# Mutations in a minibinder against PAI 1

Target, protease synthase and sporulation negative regulatory protein PAI 1 from Bacillota: MNLSIRKMEEADIESVQQVAVTSWHTTYEGIIPKGTRDTFLAGAYSEDMLLRRLKGSHFFVAVVDAKVIGFANFSPVTDKGTMELAAIYILPEYQGMGVGTALLEAGKQINRNAAIYIHVEKENKQGTRFYEHKGFKKVEEFTEDFAGQQLQTVRMVLS

Starting binder, 88 residues: MRSLEEYFEAIREELRRGNYFRAFIYLLAFALERSGDEEGAEELLREAPRRAFDPSASLDVAFLRSLDEEEFYEFMRELAELAEERRR

In silico complex, binder last:
């Protein structure tokens, strides 16, 4: 597999839209109503919004054989030296092949001293195992209120 | 039913805390409510935190932190308009 990671360019907008649409419908089938998926995609992945996101954050595309097959979006590094993973989507047929790891590594190159943080619900064992396999380590657990529920959250970091 | 302002503040707080998944669920619930599905919005808020998501997919709201307050509010207003069009 000839995988390369590079910064997204305006010419990639349609390809990024296609990856997002495919990935959302696959990922959220039976979880999020289709009309709601379509609404979000139309807003967040419009050409105008992607141009703004391209300028206001760090956006990388994963390319295999000249085809964009995935992307990741990272927040700017804060004055505390932290960065957030904002989006990571990979076409289903390319999942489990190291593309996510390569996209995460591109994010680390933005500032090697910046830590990447995520929050995962403690009950989501699939999610915590996935991030542990990517090198994230648990650094904090806490209980918080969300929409009238008490939830346990795990904060994980990739250094 | 939560107002646009209530959703806006909830989403901003979750983004500030780095809880992108929860910000995302609030945003989806907002879209559901504006499409006329209040019961679906409340169900999503209650149940989504307990569902396993594909970990190769991420929570797609962090870009809102790159928007200033006016742009963020305008994004939500536009999203509401899109959702309301689906009521018809």
């Amino acid at each position: 597999m000839n995988l390369s990671i590079r910064k997204m360019e305006e010419a990639d907008i349609e390809s990024v839209q296609q990856v997002a649409v495919t990935s959302w419908h696959t990922t959220y089938e039976g979880i999020i109503p289709k009309g709601t998926r379509d609404t979000f995609l139309a807003g967040a992945y419009s050409e105008d919004m992607l141009l703004r996101r391209l300028k206001g954050s760090h956006f990388f595309v994963a390319v295999v054989d000249a085809k964009v097959i995935g992307f990741a979006n990272f927040s700017p590094v804060t004055d505390k030296g932290t960065m957030e993973l904002a989006a990571i989507y990979i076409l289903p047929e390319y999942q489990g092949m190291g593309v996510g790891t390569a996209l995460l590594e591109a994010g680390k190159q933005i500032n090697r001293n910046a830590a990447i943080y995520i929050h995962v619900e403690k009950e989501n064992k699939q999610g915590t195992r996935f991030y542990e396999h990517k090198g994230f380590k648990k650094v904090e657990e806490f209980t918080e209120d969300f929409a009238g529920q008490q939830l346990q959250t795990v904060r994980m970091v990739l250094s | 039913m939560r107002s646009l302002e209530e959703y806006f503040e909830a989403i901003r707080e979750e983004l500030r805390r780095g809880n992108y998944f929860r910000a995302f669920i609030y945003l989806l619930a907002f879209a559901l409510e504006r499409s006329g599905d209040e019961e679906g919005a409340e169900e999503l808020l209650r149940e989504a935190p307990r569902r396993a998501f594909d970990p190769s997919a991420s929570l797609d709201v962090a870009f809102l932190r790159s928007l200033d307050e006016e742009e963020f509010y305008e994004f939500m207003r536009e999203l509401a308009e899109l959702a309301e069009e689906r009521r018809r």

At the site, binder helix 2 lies against target Trp24, Ile32, Phe40 and Phe146, with binder Arg22 paired to target Glu121 and Glu144. Helix 3 reaches target Ile31 and Phe130, and the following loop places binder Asp60 beside target Tyr45, Arg53 and Tyr89. Helices 4 and 5 cover target Ala44 and Met49.

All structures and outcomes here are model predictions, not experimental results. Mutations always refer to the binder, and each design is built from and compared with the running best, initially the starting binder.

(1) S66Y ranks better and is carried forward. Binder Ser66 in helix 4 rests against target Gly56, whereas the tyrosine reaches target Ser75 and Pro76. Aromatic rings pack well against proline, which may outweigh the hydrogen bonds lost between helix 3 and target Gln149.

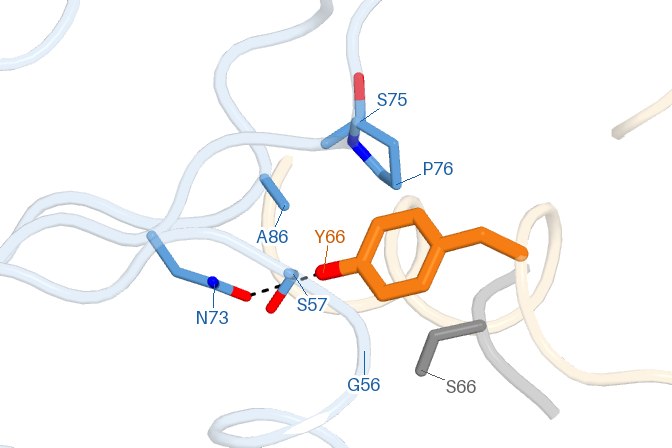
S66Y near target Gly56, Ser75 and Pro76, with the old side chain gray, the new one orange and target residues blue. The close-ups each come from a single predicted structure, whose polar contacts are dashed; the text counts only contacts that most of the models share.

(2) R17Q/F21V/L45R/F63L ranks far worse. Beforehand, binder Arg17 forms a salt bridge with target Glu144, while binder Phe21 and Phe63 lie against target Glu121 and the Ala44/Met49/Arg53 patch, respectively. Losing that charge and aromatic surface could be costly, but the mutant cannot be placed reliably, so its contacts offer no explanation.

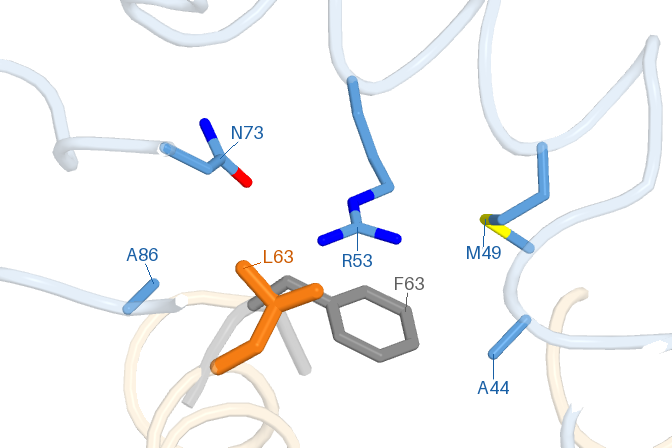
F63L with target Ala44, Met49 and Arg53.

(3) For F21L/L59M/Y66R, the predicted effect is negative. Binder Leu21 loses contact with target Glu121, while the methionine preserves the loop's packing against target Leu85, Ala86 and Ile118. Binder Arg66 stays on target Pro76 but exchanges Ser75 for a hydrogen bond to the Gly56 backbone. Either lost ring might contribute.

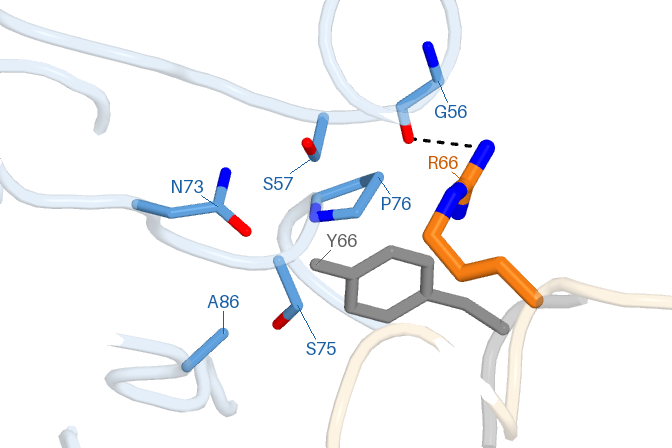
Y66R beside target Gly56, Ser75 and Pro76.

(4) F21P/F63E/Y66D/A83L is strongly disfavored by the calculation. The binder shifts, and its Asp66 only grazes target Gly56, abandoning Ser75 and Pro76. A salt bridge from binder Glu63 to target Arg53 does not compensate, nor does the new leucine against target Thr36 and Thr39. Reduced aromatic packing is a plausible cause.

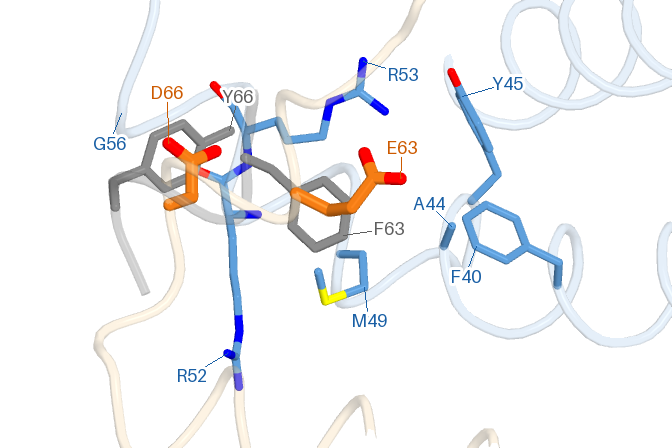
F63E/Y66D near target Met49, Arg53 and Gly56, with the old binder laid onto the new pose.

(5) With F21A/L59F/V61M/A62I, the modelled interaction gets weaker. Binder Ala21 no longer reaches target Glu121, and binder Phe59 makes only glancing contacts where leucine fitted against target Leu85, Ala86 and Ile118. The rigid ring may suit that space poorly. Binder position 61 remains marginal, and position 62 stays on target Ala86.

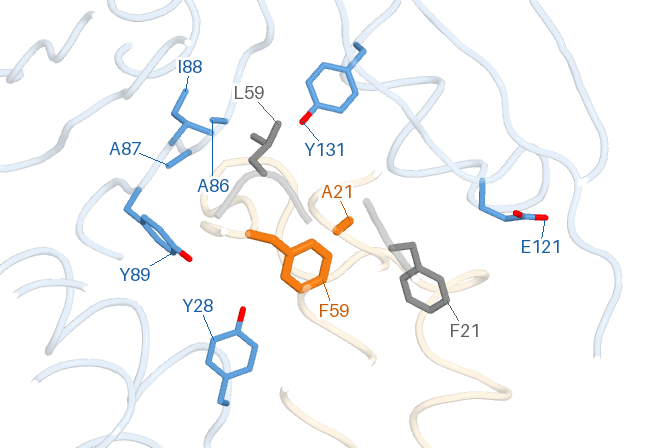
L59F/F21A with target Tyr28, Ala86, Tyr89 and Glu121.

(6) F53A is inferior by the score. Binder Phe53 in helix 3 covers target Ile31 and Ile32 and makes a backbone hydrogen bond to target Asn124, which the alanine merely brushes. With no other mutation present, these losses probably explain the decline.

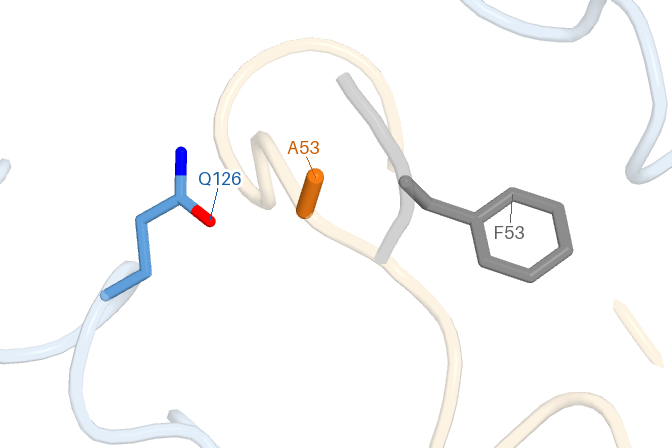
F53A near target Gln126, with the old binder laid onto the new pose.

(7) Y20N/D54S/R86E is favored by the calculation and becomes the running best. Binder Asn20 retains the hydrogen bond to target Glu84 and meets His119, while binder Ser54 and Pro55 gain backbone hydrogen bonds to target Asn124 and Tyr131, respectively. Binder Glu86 replaces a salt bridge to target Asp38 with a like charge nearby. The gains may outweigh that repulsion, but no mutation can be credited alone.

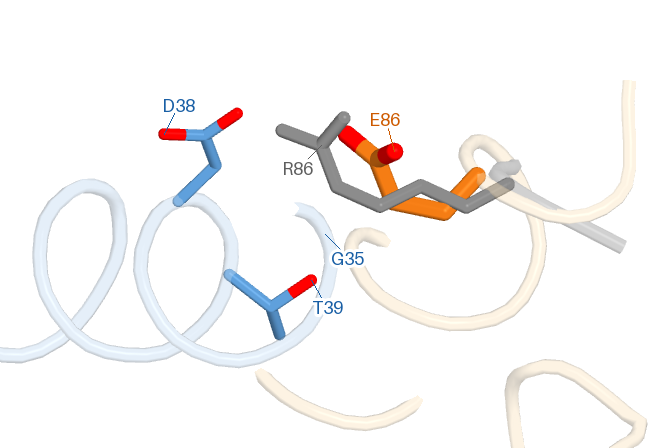
R86E beside target Gly35, Asp38 and Thr39.

(8) L27M/L32I/P55K/L59S has a large negative predicted effect. The binder adopts a different pose, with its Ile32 against target Phe146 instead of Thr36. Binder positions 27, 55 and 59, previously against target Phe40, Phe130 and Ile118 among others, lose all steady contact. Replacing nonpolar side chains with lysine and serine may undermine the original fit.

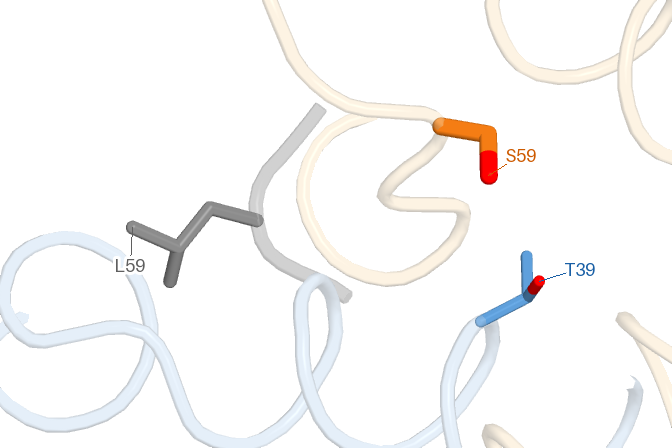
L59S and target Thr39, with the old binder laid onto the new pose.

(9) F63W ranks about the same and is not retained. Tryptophan in helix 4 contacts target Ala44, Met49 and Arg53 just as phenylalanine does. This patch appears to accept either aromatic side chain without rewarding the extra size.

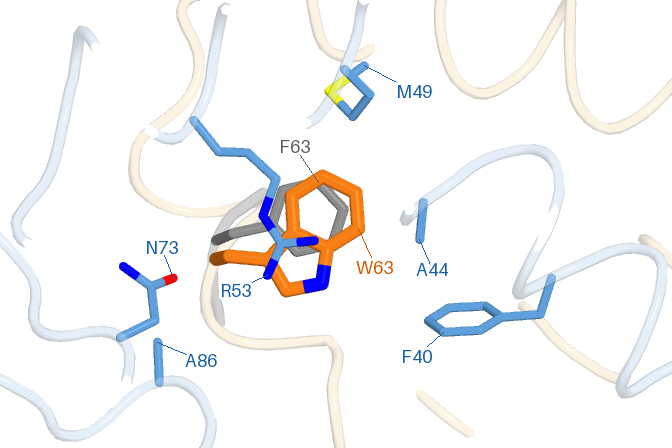
F63W with target Ala44, Met49 and Arg53.

(10) R17H/F24I/L28F makes the modelled interaction much weaker. Binder His17 loses the salt bridge to target Glu144, and binder Ile24 scarcely reaches target Trp24. Binder Phe28 adds contacts with target Trp24 and Phe40, but these apparently cannot replace the charge pair and the original ring.

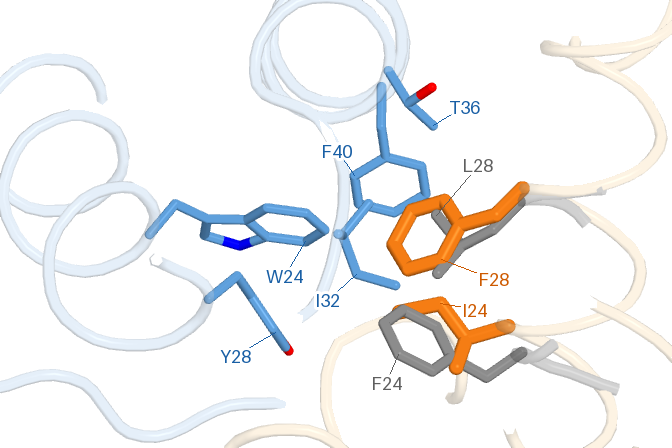
L28F/F24I among target Trp24, Ile32, Thr36 and Phe40.

(11) F21L/A31I/F53A/W63's precursor mutation F63W, taken together, is superior by the score and is carried forward. In helix 2, binder Ile31 fills space against target Thr36, Thr39 and Phe40 that alanine hardly reached. Binder Leu21 keeps target Glu121, binder Trp63 keeps its patch, and binder Ala53 gives up target Tyr28 and Ile31. Since F53A alone ranks worse and F63W alone is neutral, A31I is a plausible source of the gain, although it is never isolated.

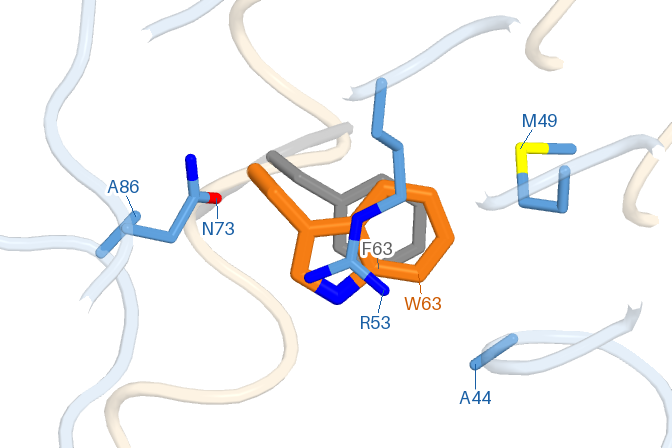
F63W beside target Ala44, Met49 and Arg53.

(12) The calculation strongly disfavors R22K/E47R/A57K/S58G. Binder Lys22 keeps the salt bridge to target Glu144 but lacks arginine's hydrogen bond to the Asp145 backbone. Binder Arg47 and Lys57 make little or no contact, while binder Gly58 gains a backbone hydrogen bond to target Tyr89. The pose shifts and binder Ile31 leaves target Thr39 and Phe40, suggesting that the cost extends beyond the mutated positions.

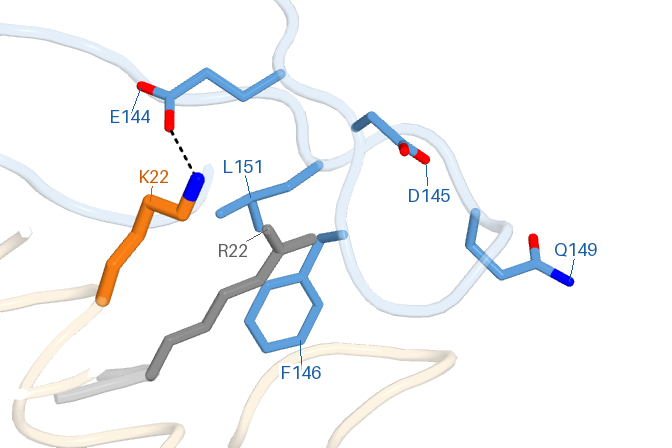
R22K near target Glu144, Asp145 and Phe146.

(13) N20Y/A53V/W63F/Y66R ranks far worse. Binder Tyr66 hydrogen-bonds to target Glu84 and Tyr117 and lies against Ser75 and Pro76; arginine keeps only Pro76. Binder Val53 has no stable contact, while the reversions at 20 and 63 retain their partners. The lost tyrosine contacts may contribute, as may the hydrogen bonds lost elsewhere to target Asn124 and Asp145.

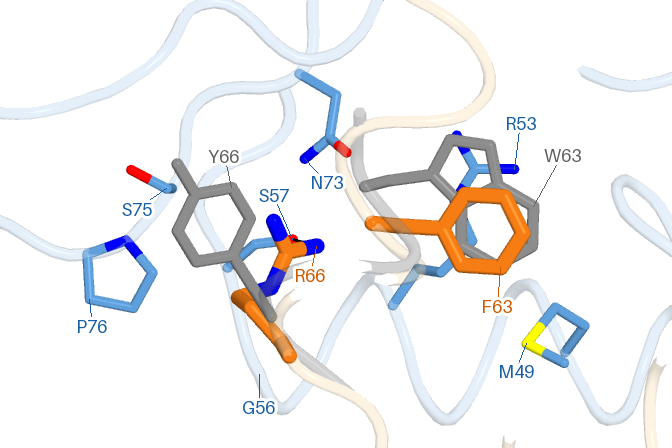
W63F/Y66R with target Met49, Arg53, Ser75 and Pro76.

(14) The predicted effect of N20E/L59S/D60E/E86K is negative. Binder Glu20 hydrogen-bonds to target His119 but brings a like charge close to Glu84. The longer binder Glu60 trades target Phe40 and Tyr45 for Tyr28. Repulsion and altered loop geometry may outweigh the packing that binder Ser59 and Lys86 gain on target Ala86 and Gly35, respectively.

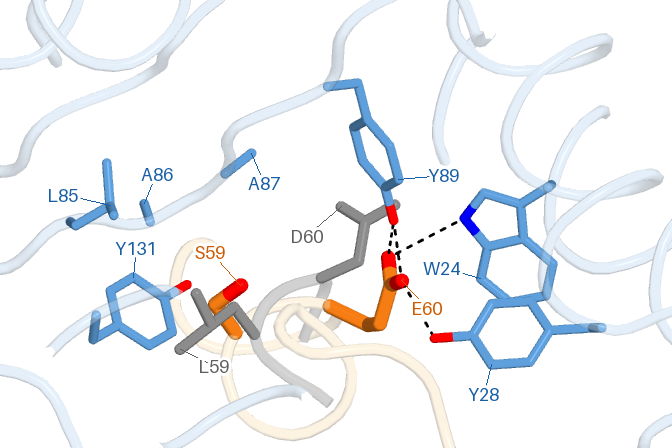
D60E/L59S among target Trp24, Tyr28, Ala86 and Tyr89.

(15) L21H/L59Q/R65N/Y66R leaves the ranking essentially unchanged, so the running best stands. Binder Asn65 loses the salt bridge to target Glu84, and binder Arg66 loses the tyrosine's hydrogen bonds while staying on target Ser75 and Pro76. Closer packing may compensate: binder His21 meets target His119, Val120 and Glu121, and binder Gln59 meets target Ala86 and Ile118.

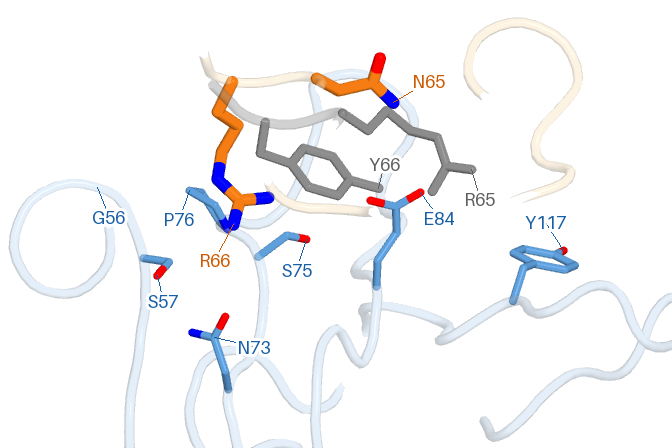
Y66R/R65N near target Ser75, Pro76, Glu84 and Tyr117.

(16) With R51K/P55A/A57L/E81R, the modelled interaction gets stronger, and the mutations are kept. Binder Leu57, replacing a marginal alanine, takes over from Pro55 both the packing against target Phe130 and the backbone hydrogen bond to target Tyr131. Binder Lys51 settles against target Ile31, and binder Arg50 gains a salt bridge to target Glu121. Binder position 81 still makes no steady contact. The gain may reflect a better fit of helix 3 and its adjoining loop together.

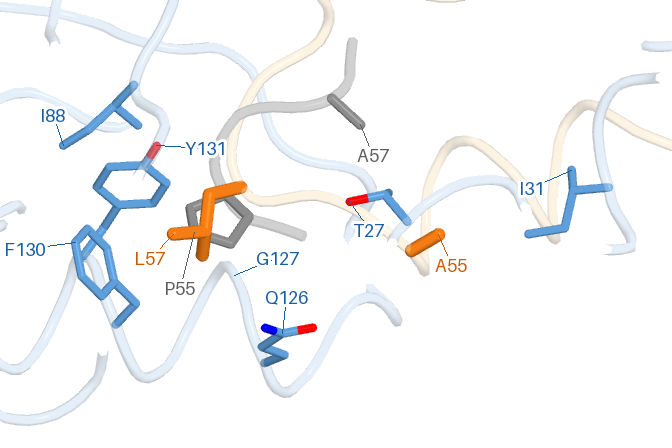
P55A/A57L near target Gln126, Phe130 and Tyr131, with the old binder laid onto the new pose.

Design 16 is the best overall, ranking far better than the start, with a confidently predicted interface. It carries Y20N/F21L/A31I/R51K/F53A/D54S/P55A/A57L/F63W/S66Y/E81R/R86E.

Final binder: MRSLEEYFEAIREELRRGNNLRAFIYLLAFILERSGDEEGAEELLREAPRKAASASLSLDVAWLRYLDEEEFYEFMRELARLAEEERR

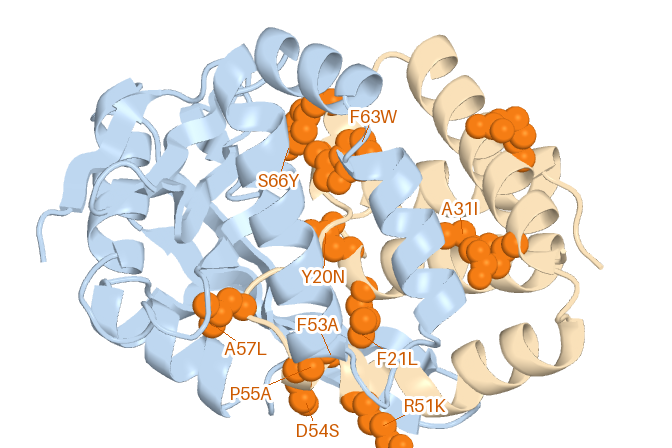
The final complex, with the target pale blue, the binder pale orange and side chains that differ from the start as orange spheres.

The predictions favor a nonpolar face on binder helix 2, with Phe24, Leu27, Leu28 and Ile31 covering the target surface around Trp24, Ile32, Thr36 and Phe40. On helix 4, they favor either phenylalanine or tryptophan at 63 against target Met49, and tyrosine at 66 against target Ser75 and Pro76. S66Y is the only gain isolated to a single mutation. Target Phe130 takes a nonpolar partner, supplied by binder Pro55 or Leu57.

The favored polar arrangement places binder Arg22 at target Glu144 and Asp145, binder Asp60 among target Trp24, Tyr45 and Tyr89, and a neutral hydrogen-bonding residue at binder position 20 beside target Glu84. Designs that put acids at binder positions 20, 63 or 66, remove the ring at 24, or replace Arg17, Arg22 or Asp60 are disfavored, although this evidence comes from combined mutations. Binder positions 21, 53 and 59 appear to depend on context: the predictions tolerate changes there in designs that also gain packing elsewhere.